# Side-chain edits in a minibinder against ribosomal protein uL24

The target was bacterial uL24, a protein of the large ribosomal subunit.

Target sequence: MHVKKDDKVIVISGKDKGSIGKVIKGFPKENRVIVENVNVRKKHLKATNQMQQAGIVEEACPIDASNVLLYCDTCKKGVRAGVKVNDGKKERYCKKCNATFK

Starting binder sequence: SETERFIRANRRSLRWMRKDYREVLRDYREALRKYRKGINREFYRKFLRDLEEIIRSHREVIRAEKRMIRELEAELAEEEAEEHHH

Predicted structure:
């Protein structure tokens, strides 16, 4: 999967197209990600012993990872990443401007 | 094509949204049944109001996703028409 937890990403397709946010959680087996403030749906919070005190919450739900790209702050757009080895460590970089992703 | 890939991805998303929506509808029907039986009526009256708001939210999300899929399908049709010009 081309993105991982804590990556800054942009949604490039679907109802949330244009949204920018941080990856909160990835699901590599399903090719899905949860992105901060993306695909937010209302749900009823169910506590086992406190259902009467539970209310409506908003929760970022998974989206298809193919709908997101890494966001390059230098290019101000979604980009593909390359991988290079620097001093024995793998680093991801923006293929458009060569800036390194952390 | 990349547009075809996006259509498939967003159709998968729509299936997931519909699954979640059906789960909320089941919860609503169960809560309504208990309310009609008089079980904890004040709690279930409030719970039904909350579920109705959640149902509306799910409908809006599904409508938005369907619109995006239709727009992608229109984009694909334009791309295919352009490919025939060389």
């Amino acid at each position: 999967m081309h993105v991982k937890k804590d990556d800054k990403v942009i949604v490039i397709s679907g109802k949330d197209k244009g949204s920018i946010g941080k990856v909160i959680k990835g699901f590599p087996k399903e090719n899905r990600v949860i992105v901060e403030n993306v695909n937010v749906r209302k749900k009823h919070l169910k506590a086992t012993n406190q259902m009467q005190q539970a209310g409506i919450v908003e929760e970022a739900c998974p989206i298809d990872a193919s709908n997101v790209l890494l966001y390059c702050d230098t290019c101000k757009k979604g980009v593909r990443a390359g991988v290079k080895v620097n001093d024995g460590k793998k680093e991801r970089y923006c293929k458009k401007c060569n800036a390194t992703f952390k | 094509s990349e547009t075809e890939r996006f259509i498939r991805a967003n159709r998968r998303s729509l299936r997931w949204m519909r699954k979640d929506y059906r789960e909320v509808l089941r919860d609503y029907r169960e809560a309504l049944r208990k309310y009609r039986k008089g079980i904890n009526r004040e709690f279930y009256r409030k719970f039904l109001r909350d579920l109705e708001e959640i149902i509306r939210s799910h409908r809006e999300v599904i409508r938005a996703e369907k619109r995006m899929i239709r727009e992608l399908e229109a984009e694909l049709a334009e791309e295919e028409a352009e490919e025939h010009h060389h």

The site comprised a largely basic strand of the target, R41 to H44, with I56 alongside, and loops carrying I12 to K15 and P62 to D64. The 86-residue binder met it with two helices. The first ran past target S13, D64 and R41, while the second lay along the strand and reached target K15.

Structures and outcomes alike were computed, not measured, with each effect judged by comparing predicted interfaces.

## Trial 1: D50->M

With D50->M, in the binder's second helix, computed binding went down. The aspartate had rested against target H44 and I56, whereas the methionine variant could not be placed on the target with confidence. A short carboxylate may have suited the histidine better than a long nonpolar chain did.

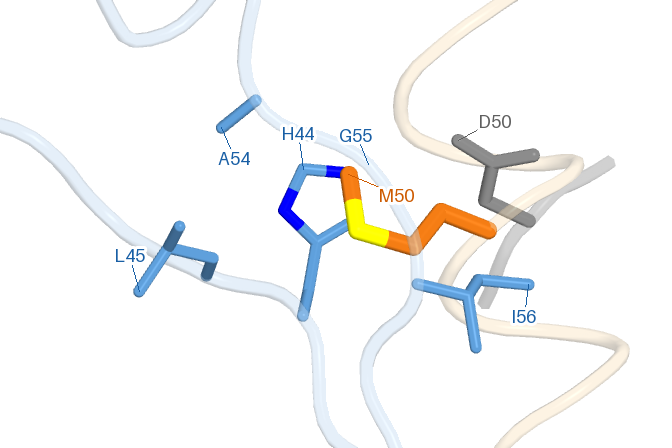
D50->M overlaid on the earlier design's pose, with the old side chain gray, the new one orange, and target residues including H44 and I56 blue. In every panel, a dashed line is a polar contact in that particular model; some don't hold up in repeat predictions, and the text doesn't count them.

## Trial 2: F47->Y

The second-helix edit F47->Y left computed binding about the same. Phenylalanine had touched target H44 and M51, and tyrosine kept only the H44 contact. The added hydroxyl brought no evident benefit, and the starting sequence remained the best design so far.

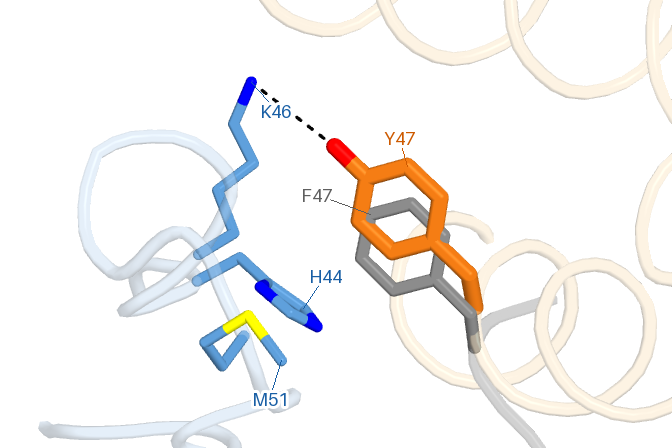
F47->Y beside target H44, K46 and M51.

## Trial 3: F47->L

At the same position, F47->L made the design about as likely to bind as before, by the model. Leucine also stayed against target H44 and let go of M51. Together with the tyrosine result, this suggested that neither an aromatic ring nor the M51 contact was essential. F47 was retained.

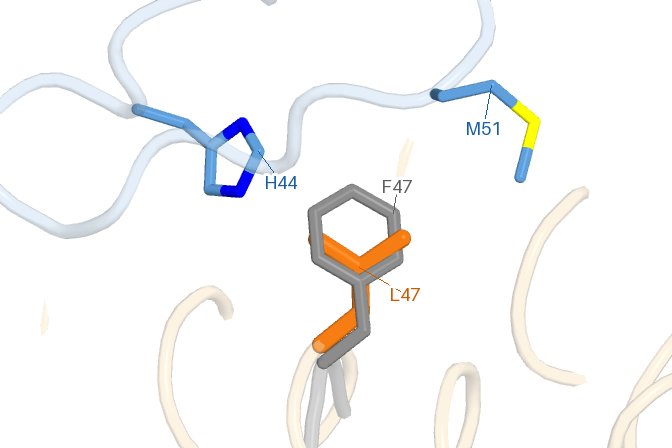
F47->L with target H44 and M51.

## Trial 4: M17->Q

After M17->Q, in the first helix, the modelled interface deteriorated. Methionine had lain against target K15, and with glutamine the binder's placement became uncertain. Lysine has a hydrocarbon stem beneath its charge, and a polar amide of similar reach may have been a poorer neighbour for it than methionine.

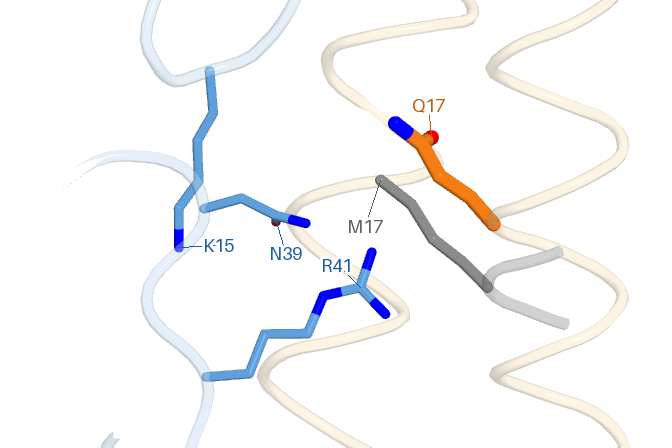
M17->Q near target K15, N39 and R41.

## Trial 5: A9->L

A9->L, also in the first helix, made the design less likely to bind, by the model. The alanine methyl group had sat against target D64. No reliable arrangement emerged for the leucine variant, perhaps because a larger nonpolar group had little room beside that aspartate.

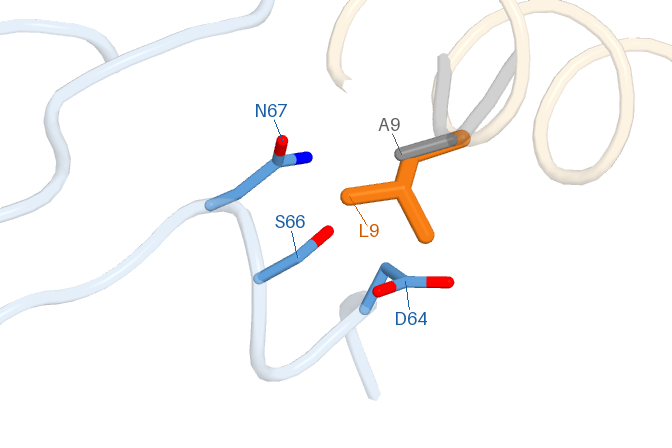
A9->L superimposed on the earlier design's pose, with target D64, S66 and N67.

## Trial 6: D50->T

Computed binding went down with the second-helix edit D50->T. The aspartate's fit against target H44 and I56 gave way to an uncertain complex. Since both a long nonpolar residue and a small polar one had fallen short here, the negative charge or the shape of aspartate probably mattered.

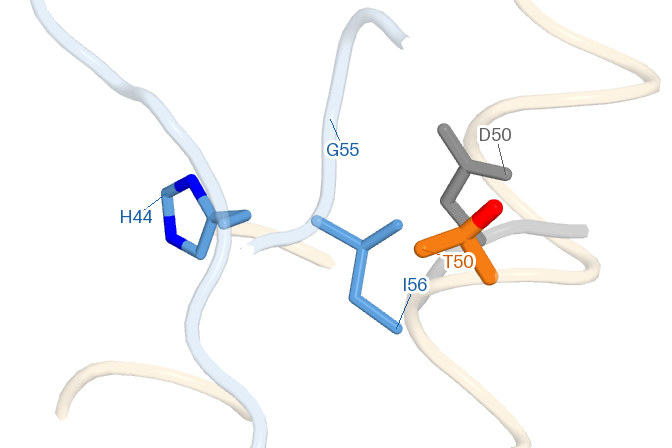
D50->T next to target H44, G55 and I56.

## Trial 7: E65->Y

When E65->Y was made farther along the second helix, the modelled interface deteriorated. Glutamate had formed a hydrogen bond to the backbone of target K15, but the tyrosine variant had no dependable position on the target. A bulky neutral ring may have fitted this loop less well than a flexible acid.

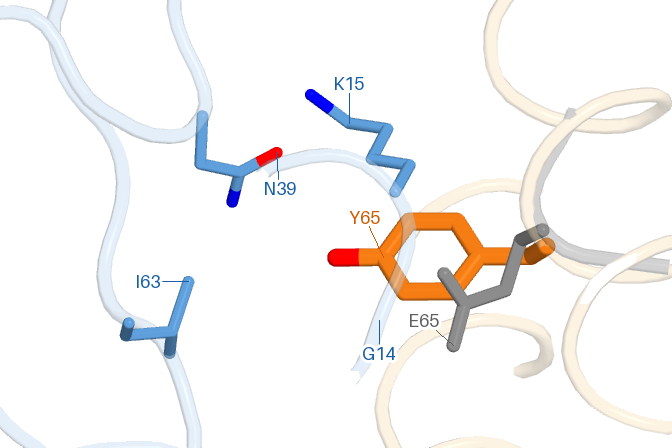
E65->Y with target G14, K15, N39 and I63.

## Trial 8: M17->W

M17->W put a large ring on the first helix, and computed binding went down. The prediction was too uncertain to show what replaced methionine's contact with target K15. Tryptophan offered ample nonpolar surface, so hydrophobicity alone did not seem to satisfy this position, and its bulk may have interfered.

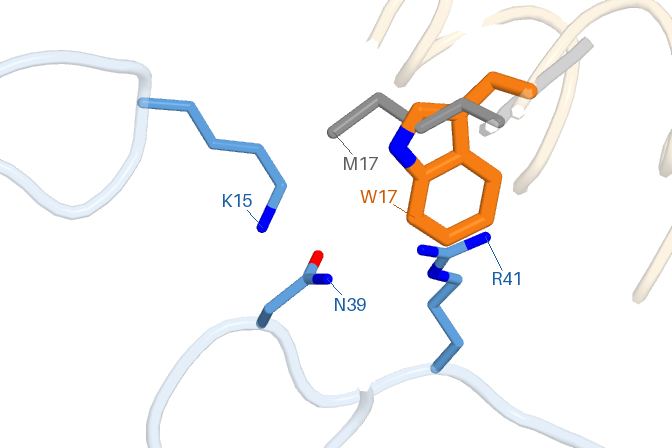
M17->W laid onto the earlier design's pose, near target K15, N39 and R41.

## Trial 9: E53->D

Shortening a second-helix acid by E53->D left the design less likely to bind, by the model. Glutamate had leaned on target K42 and I56 and formed a salt bridge with the lysine. Aspartate kept the charge, yet the binder no longer settled convincingly on the site, which suggested that reach mattered too. The starting sequence was still the best design so far.

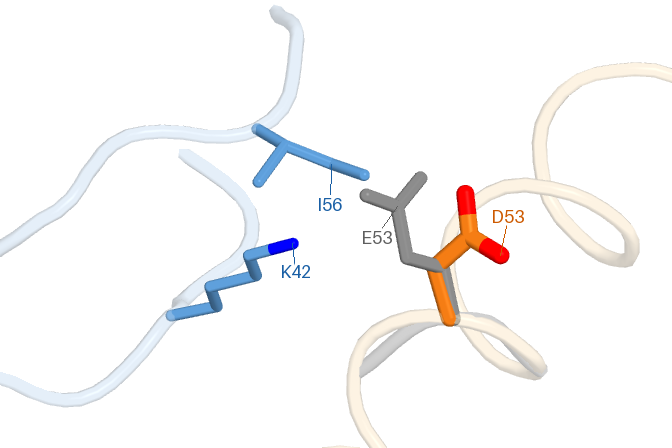
E53->D overlaid on the earlier design's pose, with target K42 and I56.

## Trial 10: H58->D

With H58->D, in the second helix, computed binding went up sharply. Histidine had only grazed target R41 and K42, whereas aspartate formed a salt bridge with R41. The gain plausibly came from giving this basic strand a charged partner where a mostly neutral ring had contributed little. The variant became the best design so far, and D58 was carried forward.

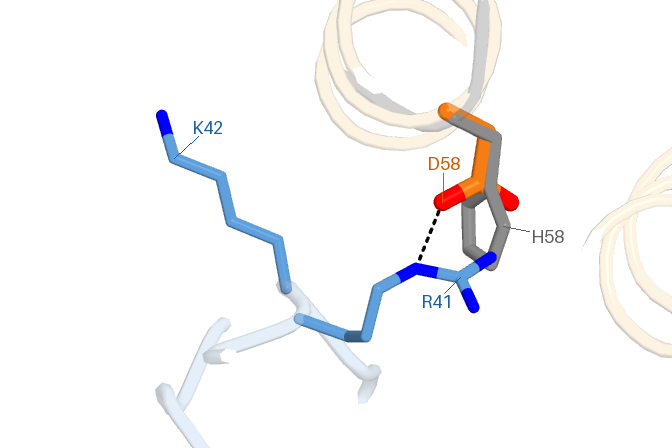
H58->D beside target R41 and K42.

## Trial 11: S13->K

After S13->K, in the binder's first helix, the modelled interface deteriorated badly. The serine had made only glancing contact with target D64 and N67. Lysine reached target I63, but binder N10 lost a hydrogen bond to target N67, and binder M17 came away from target K15. The long charged chain apparently disturbed its neighbours, and it formed no salt bridge with nearby target D64 in return.

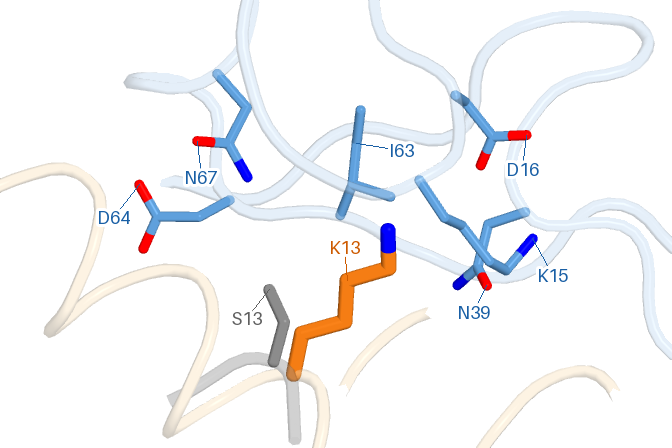
Binder S13->K among target residues including K15, I63, D64 and N67.

## Trial 12: Y21->W

Computed binding hardly moved with the first-helix edit Y21->W. Tyrosine had just brushed target R41, and tryptophan made no consistent contact with the target. The position seemed too peripheral for this exchange of rings to matter, and the edit was not kept.

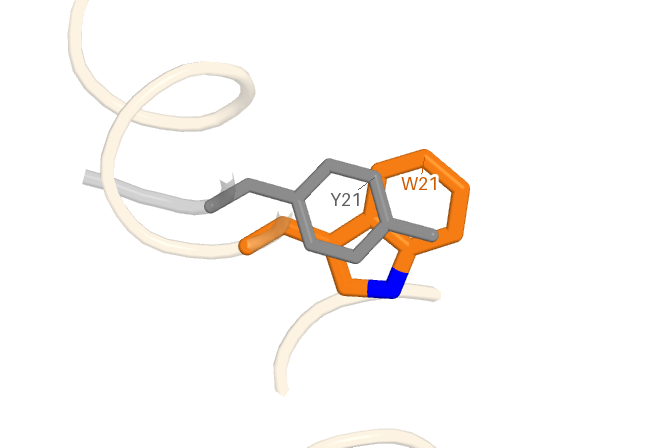
Y21->W, with no target residue near enough to be drawn.

## Trial 13: S13->V

After S13->V, in the binder's first helix, the modelled interface improved. Where serine had scarcely met target D64 and N67, valine nestled against I63. Binder W16 also gained contact with target P62, binder M17 with target R41, and binder D27 formed a salt bridge with target K46.

Lysine had reached I63 too, so that contact alone was not enough. A compact nonpolar group probably filled the space while letting the rest of the helix settle. V13 joined D58 in the best design so far.

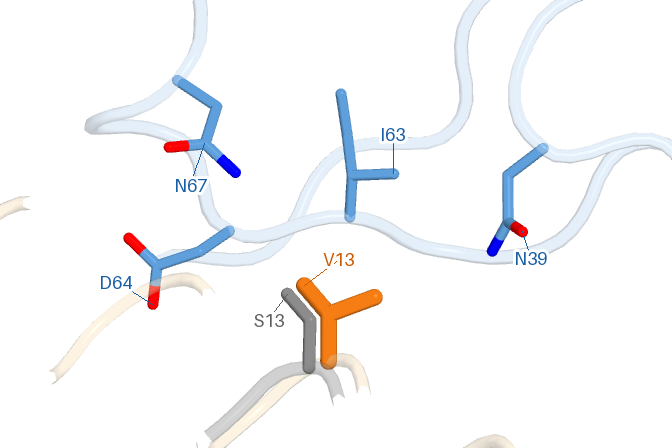
Binder S13->V with target N39, I63, D64 and N67.

## Trial 14: D20->W

D20->W, in the first helix, made the design far less likely to bind, by the model. Aspartate had formed salt bridges with target R41 and K43, and the tryptophan variant found no trustworthy placement. Losing the charge pairing was a likely cause, although the added bulk could also have contributed.

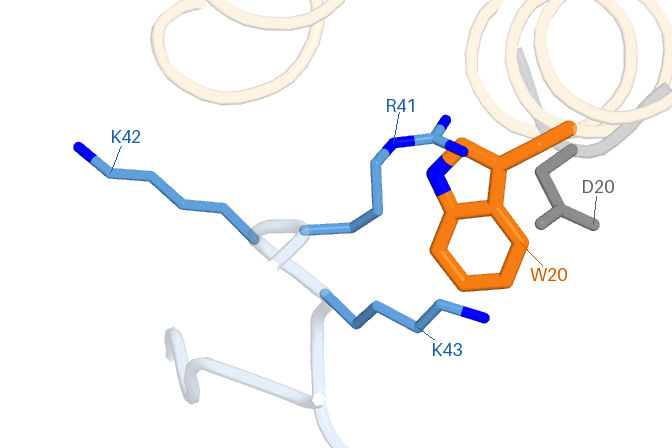
D20->W superimposed on the earlier design's pose, beside target R41, K42 and K43.

## Trial 15: F6->E

With F6->E, near the start of the first helix, computed binding went down steeply. Phenylalanine had covered target I12 and S13, while glutamate touched only the serine. This part of the site appeared to need a nonpolar partner for I12, a role for which a carboxylate, costly to remove from water, was ill suited.

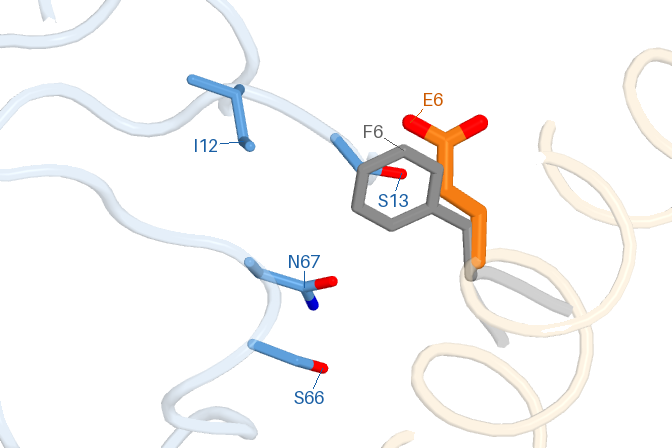
F6->E near target I12, S13, S66 and N67.

## Trial 16: A9->V

The modelled interface deteriorated with the first-helix edit A9->V. Valine kept alanine's contact with target D64 and added S66, but binder V13 parted from target I63 and binder W16 from target P62. As with leucine, excess size was the likely problem: the branched side chain may have propped the helix away from the loop.

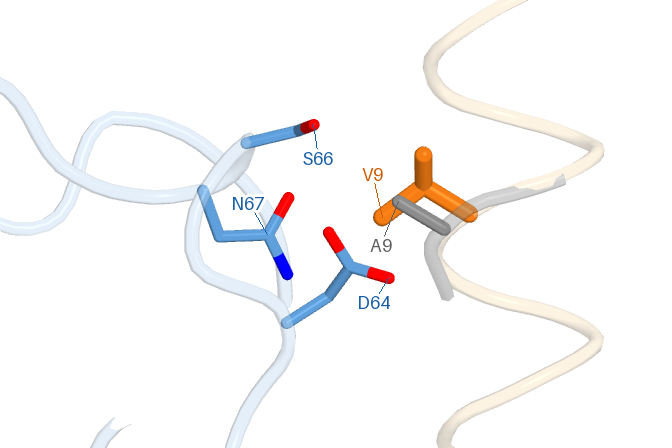
A9->V beside target D64, S66 and N67.

## Trial 17: M17->T

M17->T, in the first helix, made the design more likely to bind, by the model. Methionine had contacted target K15 and R41, with a backbone hydrogen bond to R41, whereas threonine merely skimmed that arginine. Binder D20 now lay against target R41 as well as pairing with its charge, while binder E65 lost its hydrogen bond to the target K15 backbone.

These contacts did not fully explain the gain. Threonine, shorter than methionine, glutamine or tryptophan, may have left room around the arginine, although the glutamine and tryptophan edits had been tried without V13 and D58. T17 was carried into the best design so far.

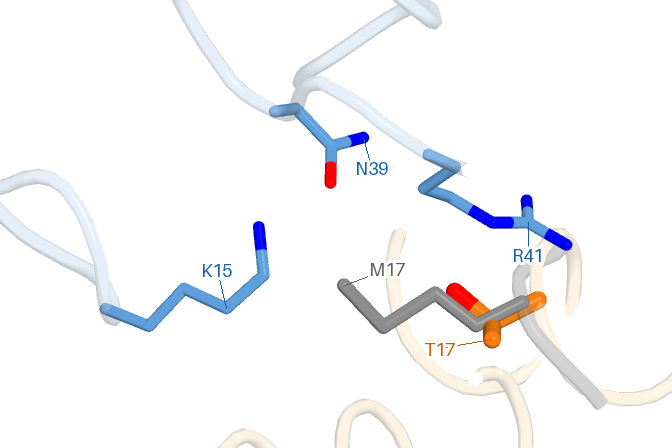
M17->T with target K15, N39 and R41.

## Trial 18: M68->W

Late in the second helix, M68->W left computed binding essentially unchanged. Methionine had rested on target G14 and K15. Tryptophan spread over target S13, G14 and K17 and formed a hydrogen bond with that serine. The new contacts may only have offset the loss at K15, and M68 was retained.

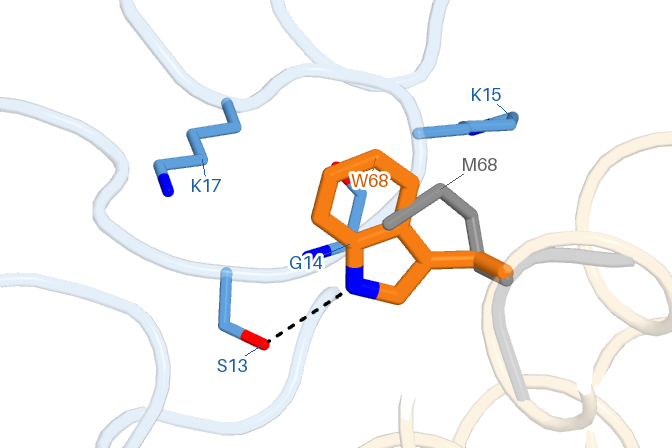
M68->W alongside target S13, G14, K15 and K17.

## The design with S13->V, M17->T and H58->D

The best design overall combined S13->V, M17->T and H58->D. Its computed binding was far above that of the starting sequence, and its interface was predicted with confidence.

Final binder sequence: SETERFIRANRRVLRWTRKDYREVLRDYREALRKYRKGINREFYRKFLRDLEEIIRSDREVIRAEKRMIRELEAELAEEEAEEHHH

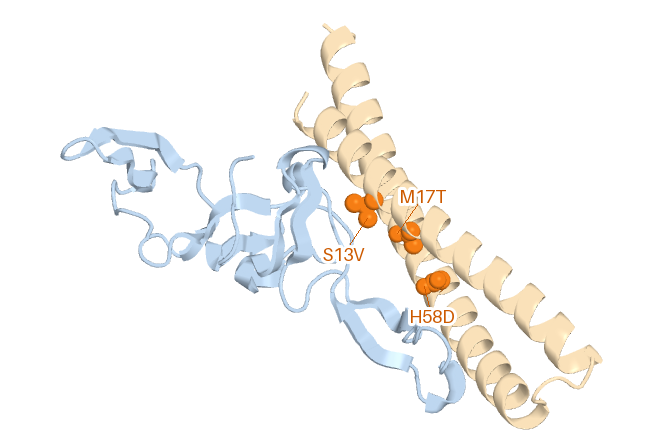
The whole final complex, with the target pale blue, the binder pale orange, and the side chains changed by S13->V, M17->T and H58->D as orange spheres.

## What the target wanted from a binder

The predictions favored acidic side chains along the target's basic strand. Binder D20 paired with target R41 and K43, binder D58 with target R41, and binder E53 with target K42, while binder D50 formed a hydrogen bond to target H44. Amid these acids, binder I54 lay across the strand and target I56, though no edit tested it.

At the loops, the predictions favored nonpolar groups of the right size: binder F6 over target I12, a small alanine at position 9 against target D64, and a compact valine at position 13 against target I63. Binder N10, R12 and W16 added untested contacts in this region. At binder position 17, the short threonine was preferred despite touching the target less.

The edits to avoid, by the model, were those that removed the binder's acids at 20, 50 or 65, shortened E53, enlarged A9, or placed glutamate at 6, lysine at 13, or glutamine or tryptophan at 17. Binder positions 21, 47 and 68 tolerated the bulky replacements tried but gained nothing from them.